# Reshaping a minibinder for a pyridoxamine 5'-phosphate oxidase domain protein

The target was the pyridoxamine 5'-phosphate oxidase N-terminal domain-containing protein from Methanosarcinaceae.

Target sequence: MVKLPADVKEALANQQVASLVTADKNGVPNVCLMGFVQARDDETIIMANVFWKKTEANLKENPKAALSAYMPPMKAYQIKGSVELISEGPLMNEVIDWVASKMTNLKPKGAALLHVEEIYSVSP

Starting binder: SLEEVYQRILKAARAEVKRLTAGETDKEVIKGHIYSTAYDLLDKSGLNPFNQAAMFLRMIKELIDELVN

Computed backbone of the complex, before any changes:
Amino acid sequence: MVKLPADVKEALANQQVASLVTADKNGVPNVCLMGFVQARDDETIIMANVFWKKTEANLKENPKAALSAYMPPMKAYQIKGSVELISEGPLMNEVIDWVASKMTNLKPKGAALLHVEEIYSVSP
Amino acid sequence: SLEEVYQRILKAARAEVKRLTAGETDKEVIKGHIYSTAYDLLDKSGLNPFNQAAMFLRMIKELIDELVN
């Protein structure tokens, strides 16, 4: 497991929107926009599923994903890992509370926990 | 056009938020209705999820600027 540096955690928490890239079992990619993403601890990133359809379907058959983190002017990262889908239990309740704390009355369809495997900058 | 679809949904969202928040002065309560109304209409819209997410971000900003700020 790769530990998330403080600057990566800051970019995740403060970016306006992230992109999450997934692929099906044949490698056909999909990208979705993410409004709710943050480091949960040094090794995991928690995400809320608000509008996912193809993203969720991909993750059920291929847990690998890539996540963007970008905070202008100069903080840009790609995070890769394996995603655990969450639909109930204490962690789902944590995500429900987190989403409501940012956008009152908004209820996510589910949650996901990305276990960080690789972190690197995508810019030269 | 996709813009025409957006404007139709925005108009419906605006009307519903105004109805739900008639007489309401608490800005956080008004924002809450904006979030839930925009989500509900976009989720039901039949648009693909990428468009739903993008339109949601645009719509909540525009409605907050108009109805809260």
């Amino acid at each position: 497991m790769v530990k998330l540096p403080a600057d990566v955690k800051e970019a995740l928490a403060n970016q306006q929107v992230a992109s999450l890239v997934t692929a099906d079992k044949n490698g056909v990619p999909n990208v979705c926009l993410m409004g709710f993403v943050q480091a949960r601890d040094d090794e995991t990133i928690i995400m809320a599923n608000v509008f996912w359809k193809k993203t969720e379907a991909n993750l059920k058959e291929n847990p690998k994903a890539a996540l963007s983190a970008y905070m202008p002017p100069m903080k840009a990262y790609q995070i890769k890992g394996s995603v655990e889908l969450i639909s109930e239990g204490p962690l789902m309740n944590e995500v429900i509370d987190w989403v409501a704390s940012k956008m009152t009355n908004l209820k996510p369809k589910g949650a996901a926990l990305l276990h960080v495997e690789e972190i690197y900058s995508v810019s030269p | 056009s996709l813009e025409e679809v957006y404007q139709r949904i925005l108009k419906a969202a605006r009307a519903e938020v105004k109805r739900l928040t008639a007489g309401e002065t608490d800005k956080e309560v008004i924002k809450g209705h904006i979030y839930s109304t925009a989500y509900d209409l976009l989720d039901k819209s039949g648009l693909n999820p990428f468009n739903q997410a993008a339109m949601f971000l645009r719509m909540i900003k525009e409605l907050i600027d108009e109805l809260v700020n």

All structures and binding outcomes here were predicted by computer, not measured in the lab.

## Helix 3 and the target's Leu33

The first candidate combined A12E, D43E, A53M and L57M. The binder's Ala12, in helix 1, had no steady contact, while Asp43 in helix 2 formed a salt bridge with target Lys109. In helix 3, Ala53 grazed target Leu33 and Phe51, and Leu57 rested on target Val17. In the prediction, the set seemed to help binding, and it became the reference, the best design so far and the base for further changes.

Met53 now nestled against target Leu33, Met34 and Phe51, and Met57 stayed on target Val17. Glu43 traded the salt bridge for contact with target Phe51, while Glu12 remained uninvolved. Methionine plausibly filled hydrophobic space that Ala53 could not reach, though no one change could be credited.

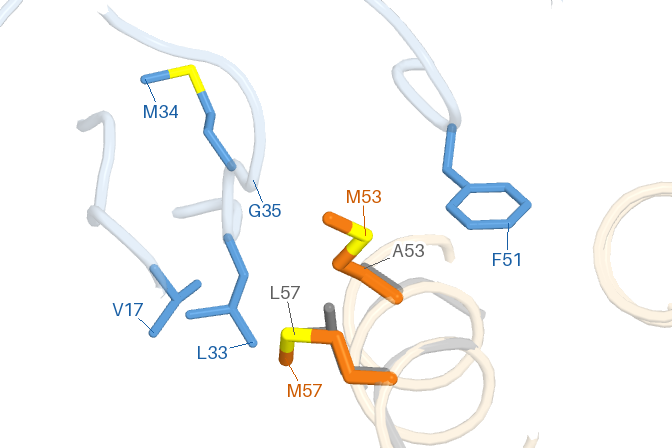
A53M and L57M near target Val17, Leu33, Met34 and Phe51, with old side chains gray, new ones orange and target residues blue. These views use one predicted model apiece and draw its polar contacts as dashes; the text counts only contacts that most of the models share.

A54G removed a helix 3 methyl group that only brushed target Leu33. Predicted binding went sharply downward, and the binder could no longer be placed reliably. So slight a contact hardly explained this; more likely, flexible glycine destabilized the helix.

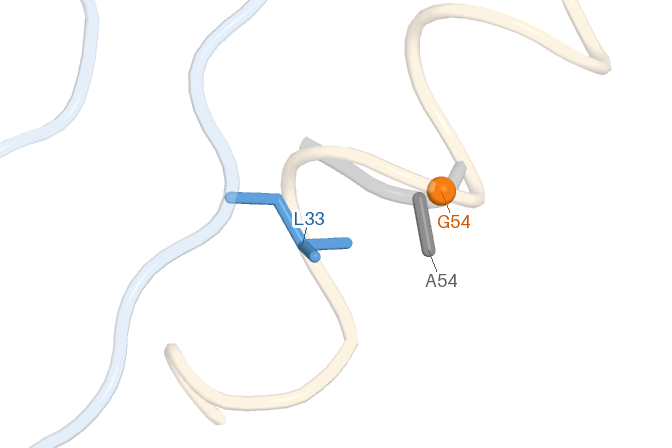
A54G overlaid on the reference pose, beside target Leu33.

A54Y gave the same position, on the fringe of target Leu33, a large aromatic ring. This variant was modelled to engage the target about as strongly as the reference did, and was not kept. Tyr54 still only skimmed target Leu33, and binder Phe50 lost its contact with target Cys32. The extra bulk apparently found little to grip.

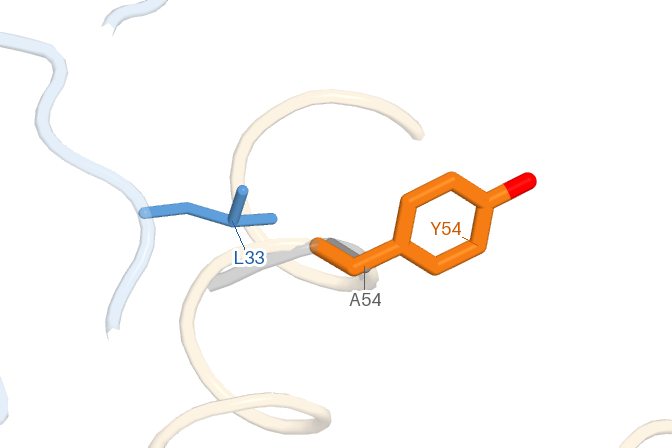
A54Y beside target Leu33.

## The aromatic face of helices 2 and 3

Next came G32K, Y39L, Q52N and F56V. In helix 2, Gly32 made a backbone hydrogen bond to target Asn105, while Tyr39 lay against target Val50, Phe51 and Leu106 and hydrogen-bonded to that valine's backbone. In helix 3, Gln52 touched target Phe51, and Phe56 spanned target Phe51, Met103 and Leu106. With these changes applied, contact with the target was predicted to weaken greatly. No dependable bound arrangement emerged, perhaps because smaller side chains could not cover the hydrophobic patch as the two rings had.

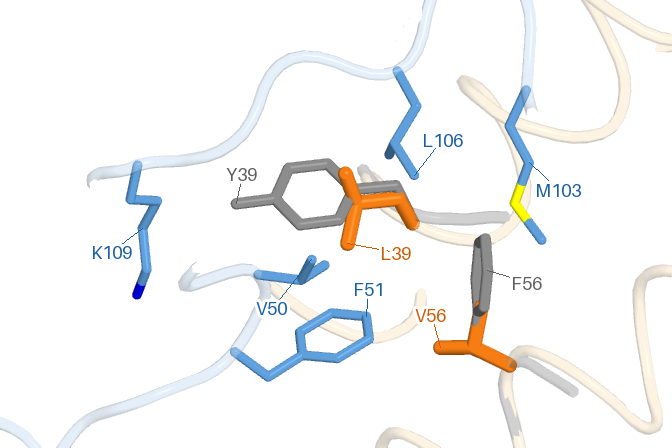
Y39L and F56V overlaid on the reference pose, with target Val50, Phe51, Met103 and Leu106.

Another candidate carried Y35W, E43N, F50V and M57I. Helix 2's Tyr35 had leaned on target Met103 and Thr104, and Glu43 on target Phe51. Helix 3's Phe50 had covered target Val31, Cys32 and Leu33, and Met57 target Val17. Computationally, this binder bound very unfavorably compared with the reference. Its position was uncertain; an oversized ring at 35 or lost hydrophobic surface at 50 could have contributed.

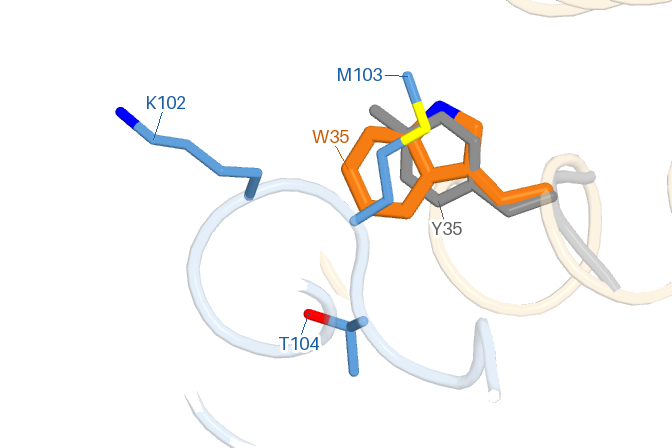
Y35W near target Lys102, Met103 and Thr104.

Y35F, Q52H, A54K and F56M altered both binder rings touching target Met103, along with Gln52 on target Phe51 and Ala54 near target Leu33. The combination was expected to weaken binding severely. It yielded no trustworthy complex to inspect. Positions 35 and 56 stayed hydrophobic, so either their exact chemistry mattered or the new histidine or lysine fitted poorly.

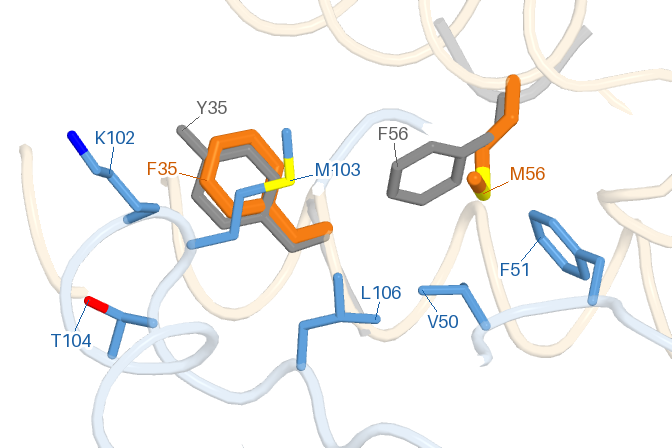
Y35F and F56M overlaid on the reference pose, with target Phe51, Met103, Thr104 and Leu106.

G32N, Y35A, E43F and A54W redistributed bulk across the binder. Gly32 and Tyr35 had held the target loop from Met103 to Asn105, Glu43 had met target Phe51, and Ala54 had brushed target Leu33. In the model, this seemed to hurt binding badly, leaving no clear docking position. The added rings apparently could not make up for the disruption, which included stripping Tyr35 to a methyl group.

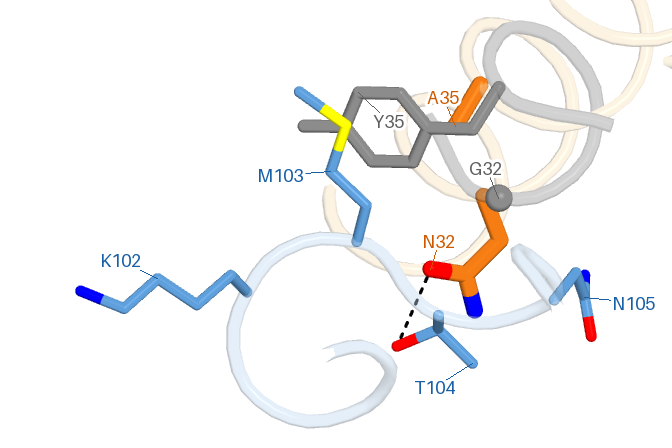
G32N and Y35A beside target Met103, Thr104 and Asn105.

Y35F, Y39K, L42G and F56Y changed the binder's ring on target Met103 and Thr104, plus its Tyr39, Leu42 and Phe56, all gathered around target Phe51. The computed direction for binding was steeply downward. The complex was too uncertain to read, but a charge in a hydrophobic cluster and a glycine within helix 2 were both plausible liabilities.

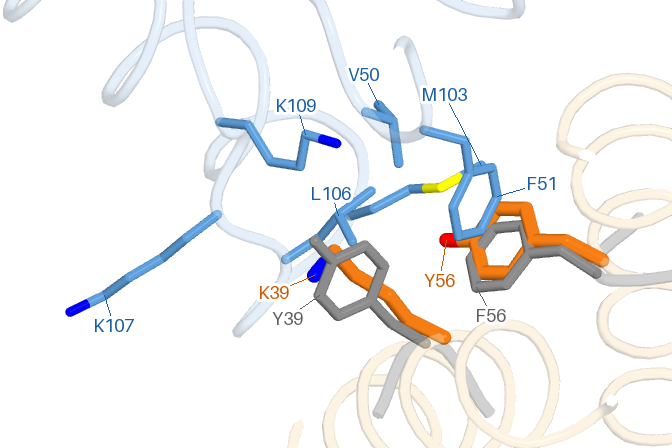
Y39K and F56Y near target Val50, Phe51, Met103 and Leu106.

Y39M, F50L, Q52L and F56V put non-aromatic hydrophobic residues in place of binder Tyr39, Gln52 and Phe56, around target Phe51, and binder Phe50, on the target's Val31 to Leu33 strand. The variant was predicted to engage the target far less strongly than the reference did. It found no convincing fit, suggesting that greasiness alone could not substitute for shape.

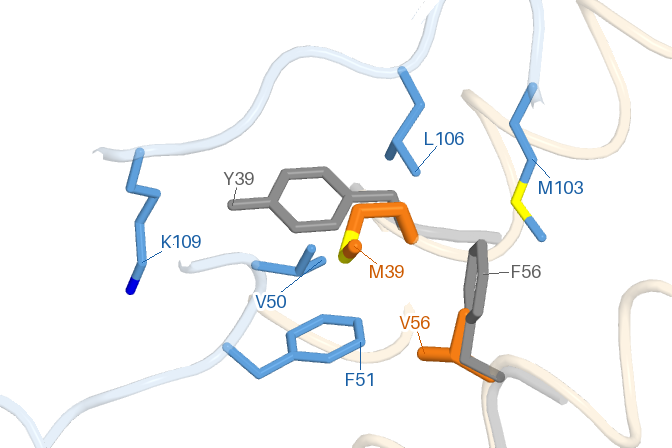
Y39M and F56V overlaid on the reference pose, with target Val50, Phe51, Met103 and Leu106.

## The target's Cys32 strand and Met103 loop

F50W and M57I enlarged the binder's ring on target Val31, Cys32 and Leu33 and shortened its side chain on target Val17. With the pair applied, modelled binding weakened. Trp50 kept the same partners, but Ile57 scarcely reached target Val17. The shorter, branched isoleucine may have been responsible, although a cost from tryptophan could not be excluded.

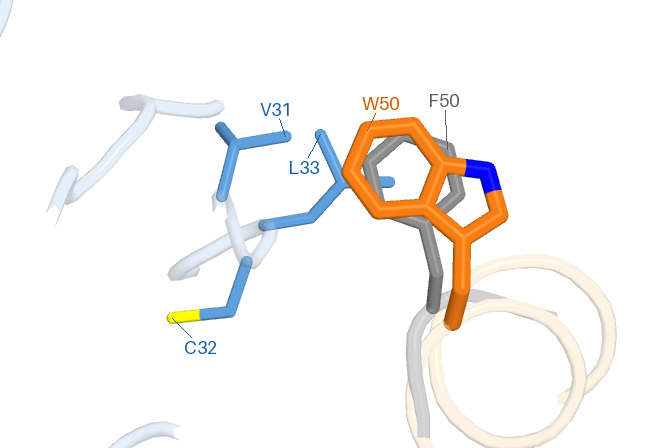
F50W against target Val31, Cys32 and Leu33.

Y35S and S36Q changed neighbors in helix 2, where Tyr35 lay over target Met103 and Thr104 and Ser36 lightly touched target Asn105. By computation, this binder compared very unfavorably with the reference. Ser35 hydrogen-bonded to the backbone of target Thr104, while Gln36 stayed at the margin of target Asn105. The new bond was probably poor compensation for the ring's broad packing.

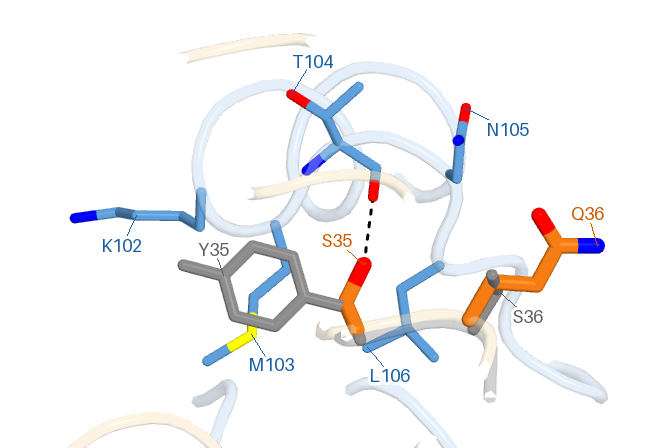
Y35S and S36Q near target Met103, Thr104 and Asn105.

F50R and I60R placed arginines in helix 3, where Phe50 had covered the target's Cys32 strand and Ile60 had met target Met103. They were expected to weaken binding greatly, and no reliable placement remained. These largely nonpolar surfaces likely offered little to offset the cost of taking charged groups out of water.

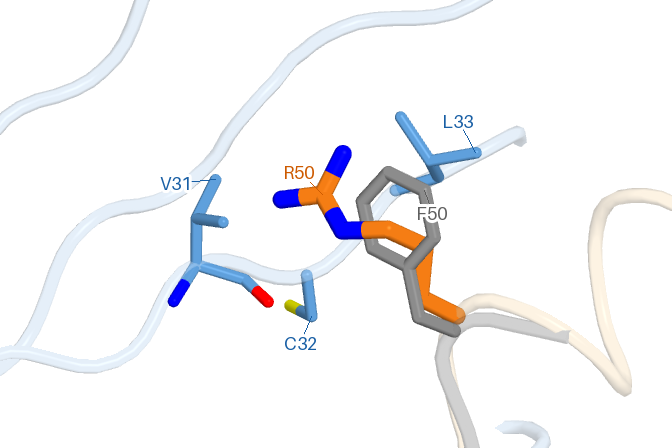
F50R overlaid on the reference pose, with target Val31, Cys32 and Leu33.

## The start of helix 3 and the target's loops

S36T, P49V, F50L and Q52L came together. Binder Ser36 had grazed target Asn105; at the start of helix 3, Pro49 had sat against target Phe51 and Lys53, Phe50 on the target's Cys32 strand, and Gln52 on target Phe51. The calculation suggested that the set hurt binding badly. With no settled complex, contacts gave no explanation, though threonine and valine both branch near the backbone, which tends to suit helices poorly.

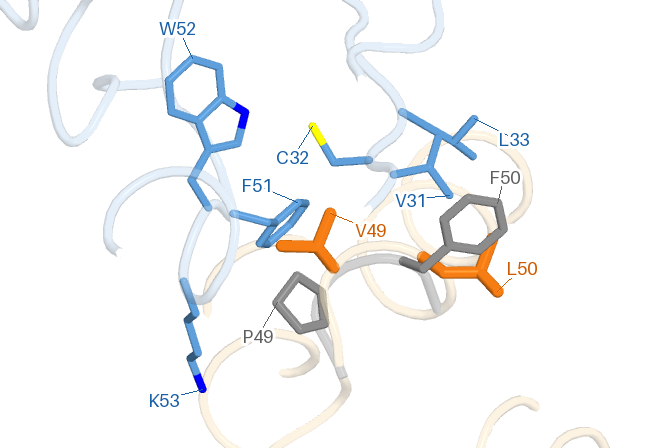
F50L and P49V overlaid on the reference pose, with target Cys32, Leu33, Phe51 and Lys53.

Y35T and Q52M replaced the binder's ring on target Met103 and Thr104 and its amide beside target Phe51. Predicted binding headed far downward, and the docking became uncertain. Losing Tyr35 was the likelier cause, given the earlier candidate with serine there, but neither tested that position alone.

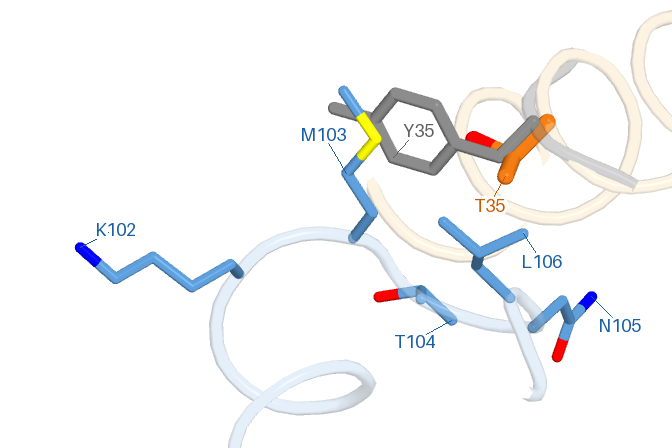
Y35T beside target Met103, Thr104 and Asn105.

P49A and I60F altered widely separated parts of helix 3: Pro49 against target Phe51 and Lys53, and Ile60 against target Met103. In the model, this variant engaged the target much less strongly than the reference did. No well-defined complex formed. Phenylalanine may have crowded target Met103, or alanine may have given up proline's contacts without supplying others.

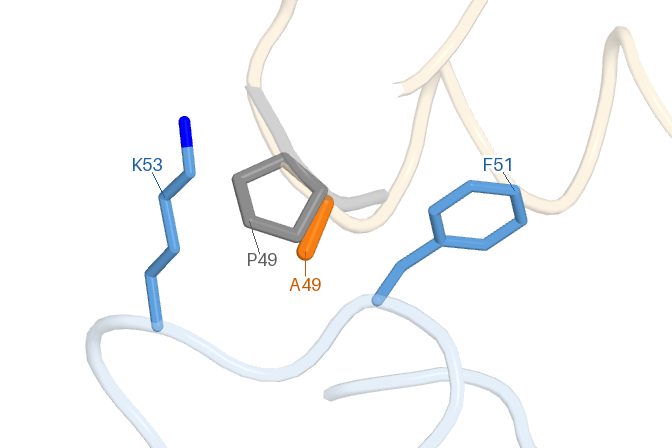
P49A overlaid on the reference pose, with target Phe51 and Lys53.

G32H and Q52I changed the binder glycine whose backbone bonded to target Asn105 and the glutamine on target Phe51. Once they were applied, the predicted hold on the target weakened drastically, with no credible binding position. Helix 2 may need glycine to approach the target loop closely, though the branched isoleucine could also have interfered.

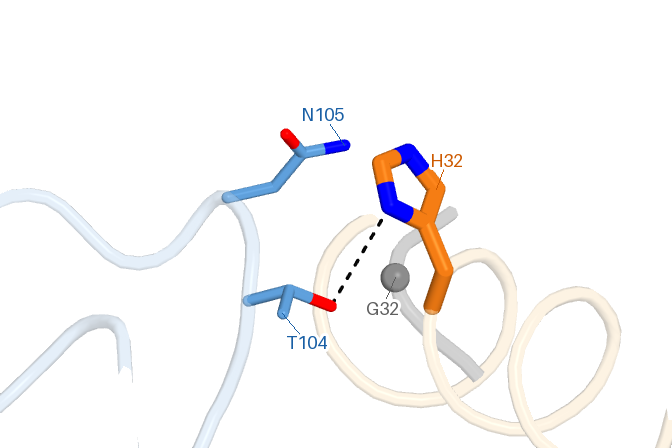
G32H near target Thr104 and Asn105.

P49E and N51E introduced glutamates at the start of helix 3. Pro49 had rested on target Phe51 and Lys53, whereas binder Asn51 had no lasting contact. Computationally, this binder bound favorably compared with the reference, and replaced it.

Glu49 hydrogen-bonded to target Asn30 and Thr55 and to the backbone of target Lys53 and Thr55, while fitting against target Cys32, Trp52 and Thr55. Glu51 found no steady partner. Binder Glu43 gained a salt bridge with target Lys53, but Leu42 lost target Phe51, and Phe50 lost target Val31 and Cys32. A carboxylate reaching into a pocket of hydrogen-bond donors probably outweighed those losses. Glu51 could also have contributed, since negative charge often stabilizes a helix's first turn.

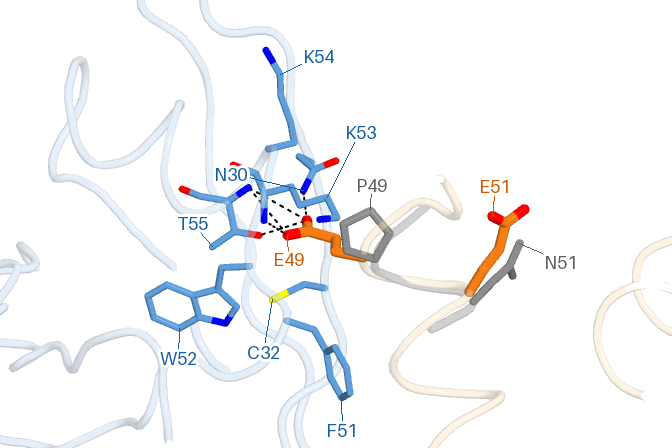
P49E and N51E with target Asn30, Cys32, Trp52, Lys53 and Thr55.

Q52A, made alone on this new reference, trimmed the binder's glutamine on target Phe51. It was expected to improve binding, and was carried forward. Ala52 still touched target Phe51, and binder Leu42 returned to that ring. Binder Leu47, in the loop before helix 3, gained a backbone hydrogen bond to target Lys53. Glu43 left that lysine for target Lys109, and Met53 lost target Met34. A small, helix-friendly side chain presumably let the surrounding residues settle closer.

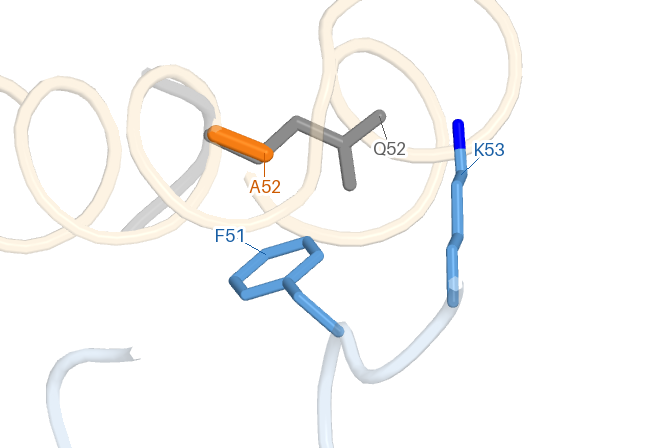
Q52A beside target Phe51 and Lys53.

S36R, L42I, E49D and F56L followed. Binder Ser36 now rested on target Asn105, Leu42 on target Phe51, and Glu49 in the polar pocket, while Phe56 spanned target Phe51, Met103 and Leu106. The set seemed to hurt predicted binding greatly and was dropped.

Asp49 kept hydrogen bonds to target Thr55 and the Lys53 backbone, but lost those to target Asn30 and the Lys54 and Thr55 backbone. Leu56 reached only target Phe51, Ile42 stayed on that ring, and Arg36 merely brushed target Asn105. Shorter reach at 49 and 56 was a likely cost, which new contacts such as binder Met53 on target Val50 did not offset.

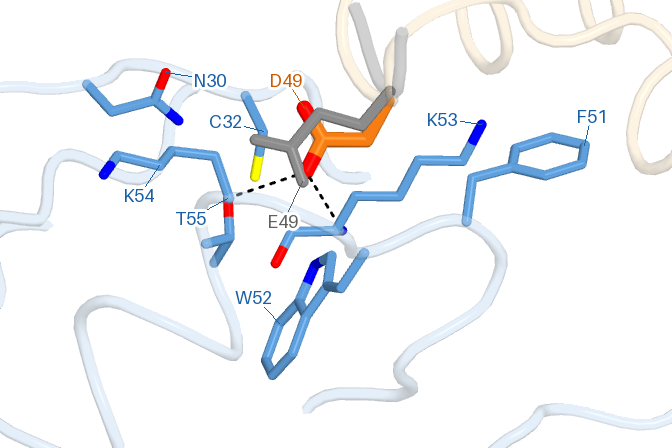
E49D with target Asn30, Phe51, Trp52, Lys53, Lys54 and Thr55.

## The whole interface

The best design carried A12E, D43E, P49E, N51E, Q52A, A53M and L57M. Its interface was modelled with confidence, and it was predicted to bind far better than the start.

Final binder: SLEEVYQRILKEARAEVKRLTAGETDKEVIKGHIYSTAYDLLEKSGLNEFEAMAMFMRMIKELIDELVN

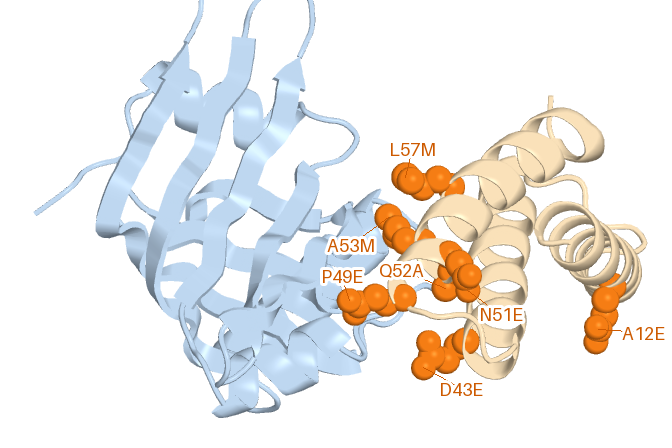
The whole final complex, with the target pale blue, the binder pale orange and side chains that differ from the start as orange spheres.

The predictions favored a hydrophobic collar around target Phe51, built from the binder's aromatic Tyr39 and Phe56, Leu42, a long Met53 and a small Ala52. On the target's Met103 loop, they favored binder Tyr35 and Ile60, with compact Gly32 and Ser36 beside target Asn105. Binder Phe50 and Met57 extended the nonpolar surface to target Leu33 and Val17. The preferred polar anchors were a glutamate at 49, long enough to reach target Asn30 and Thr55, and an acidic residue at 43 near target Lys109.

The predictions argued most directly against glycine at binder position 54. Less certainly, because those changes came in groups, they disfavored shrinking the binder's aromatic residues, adding bulk at 32, shortening Glu49 or Met57, and placing positive charges against the target's hydrophobic patches.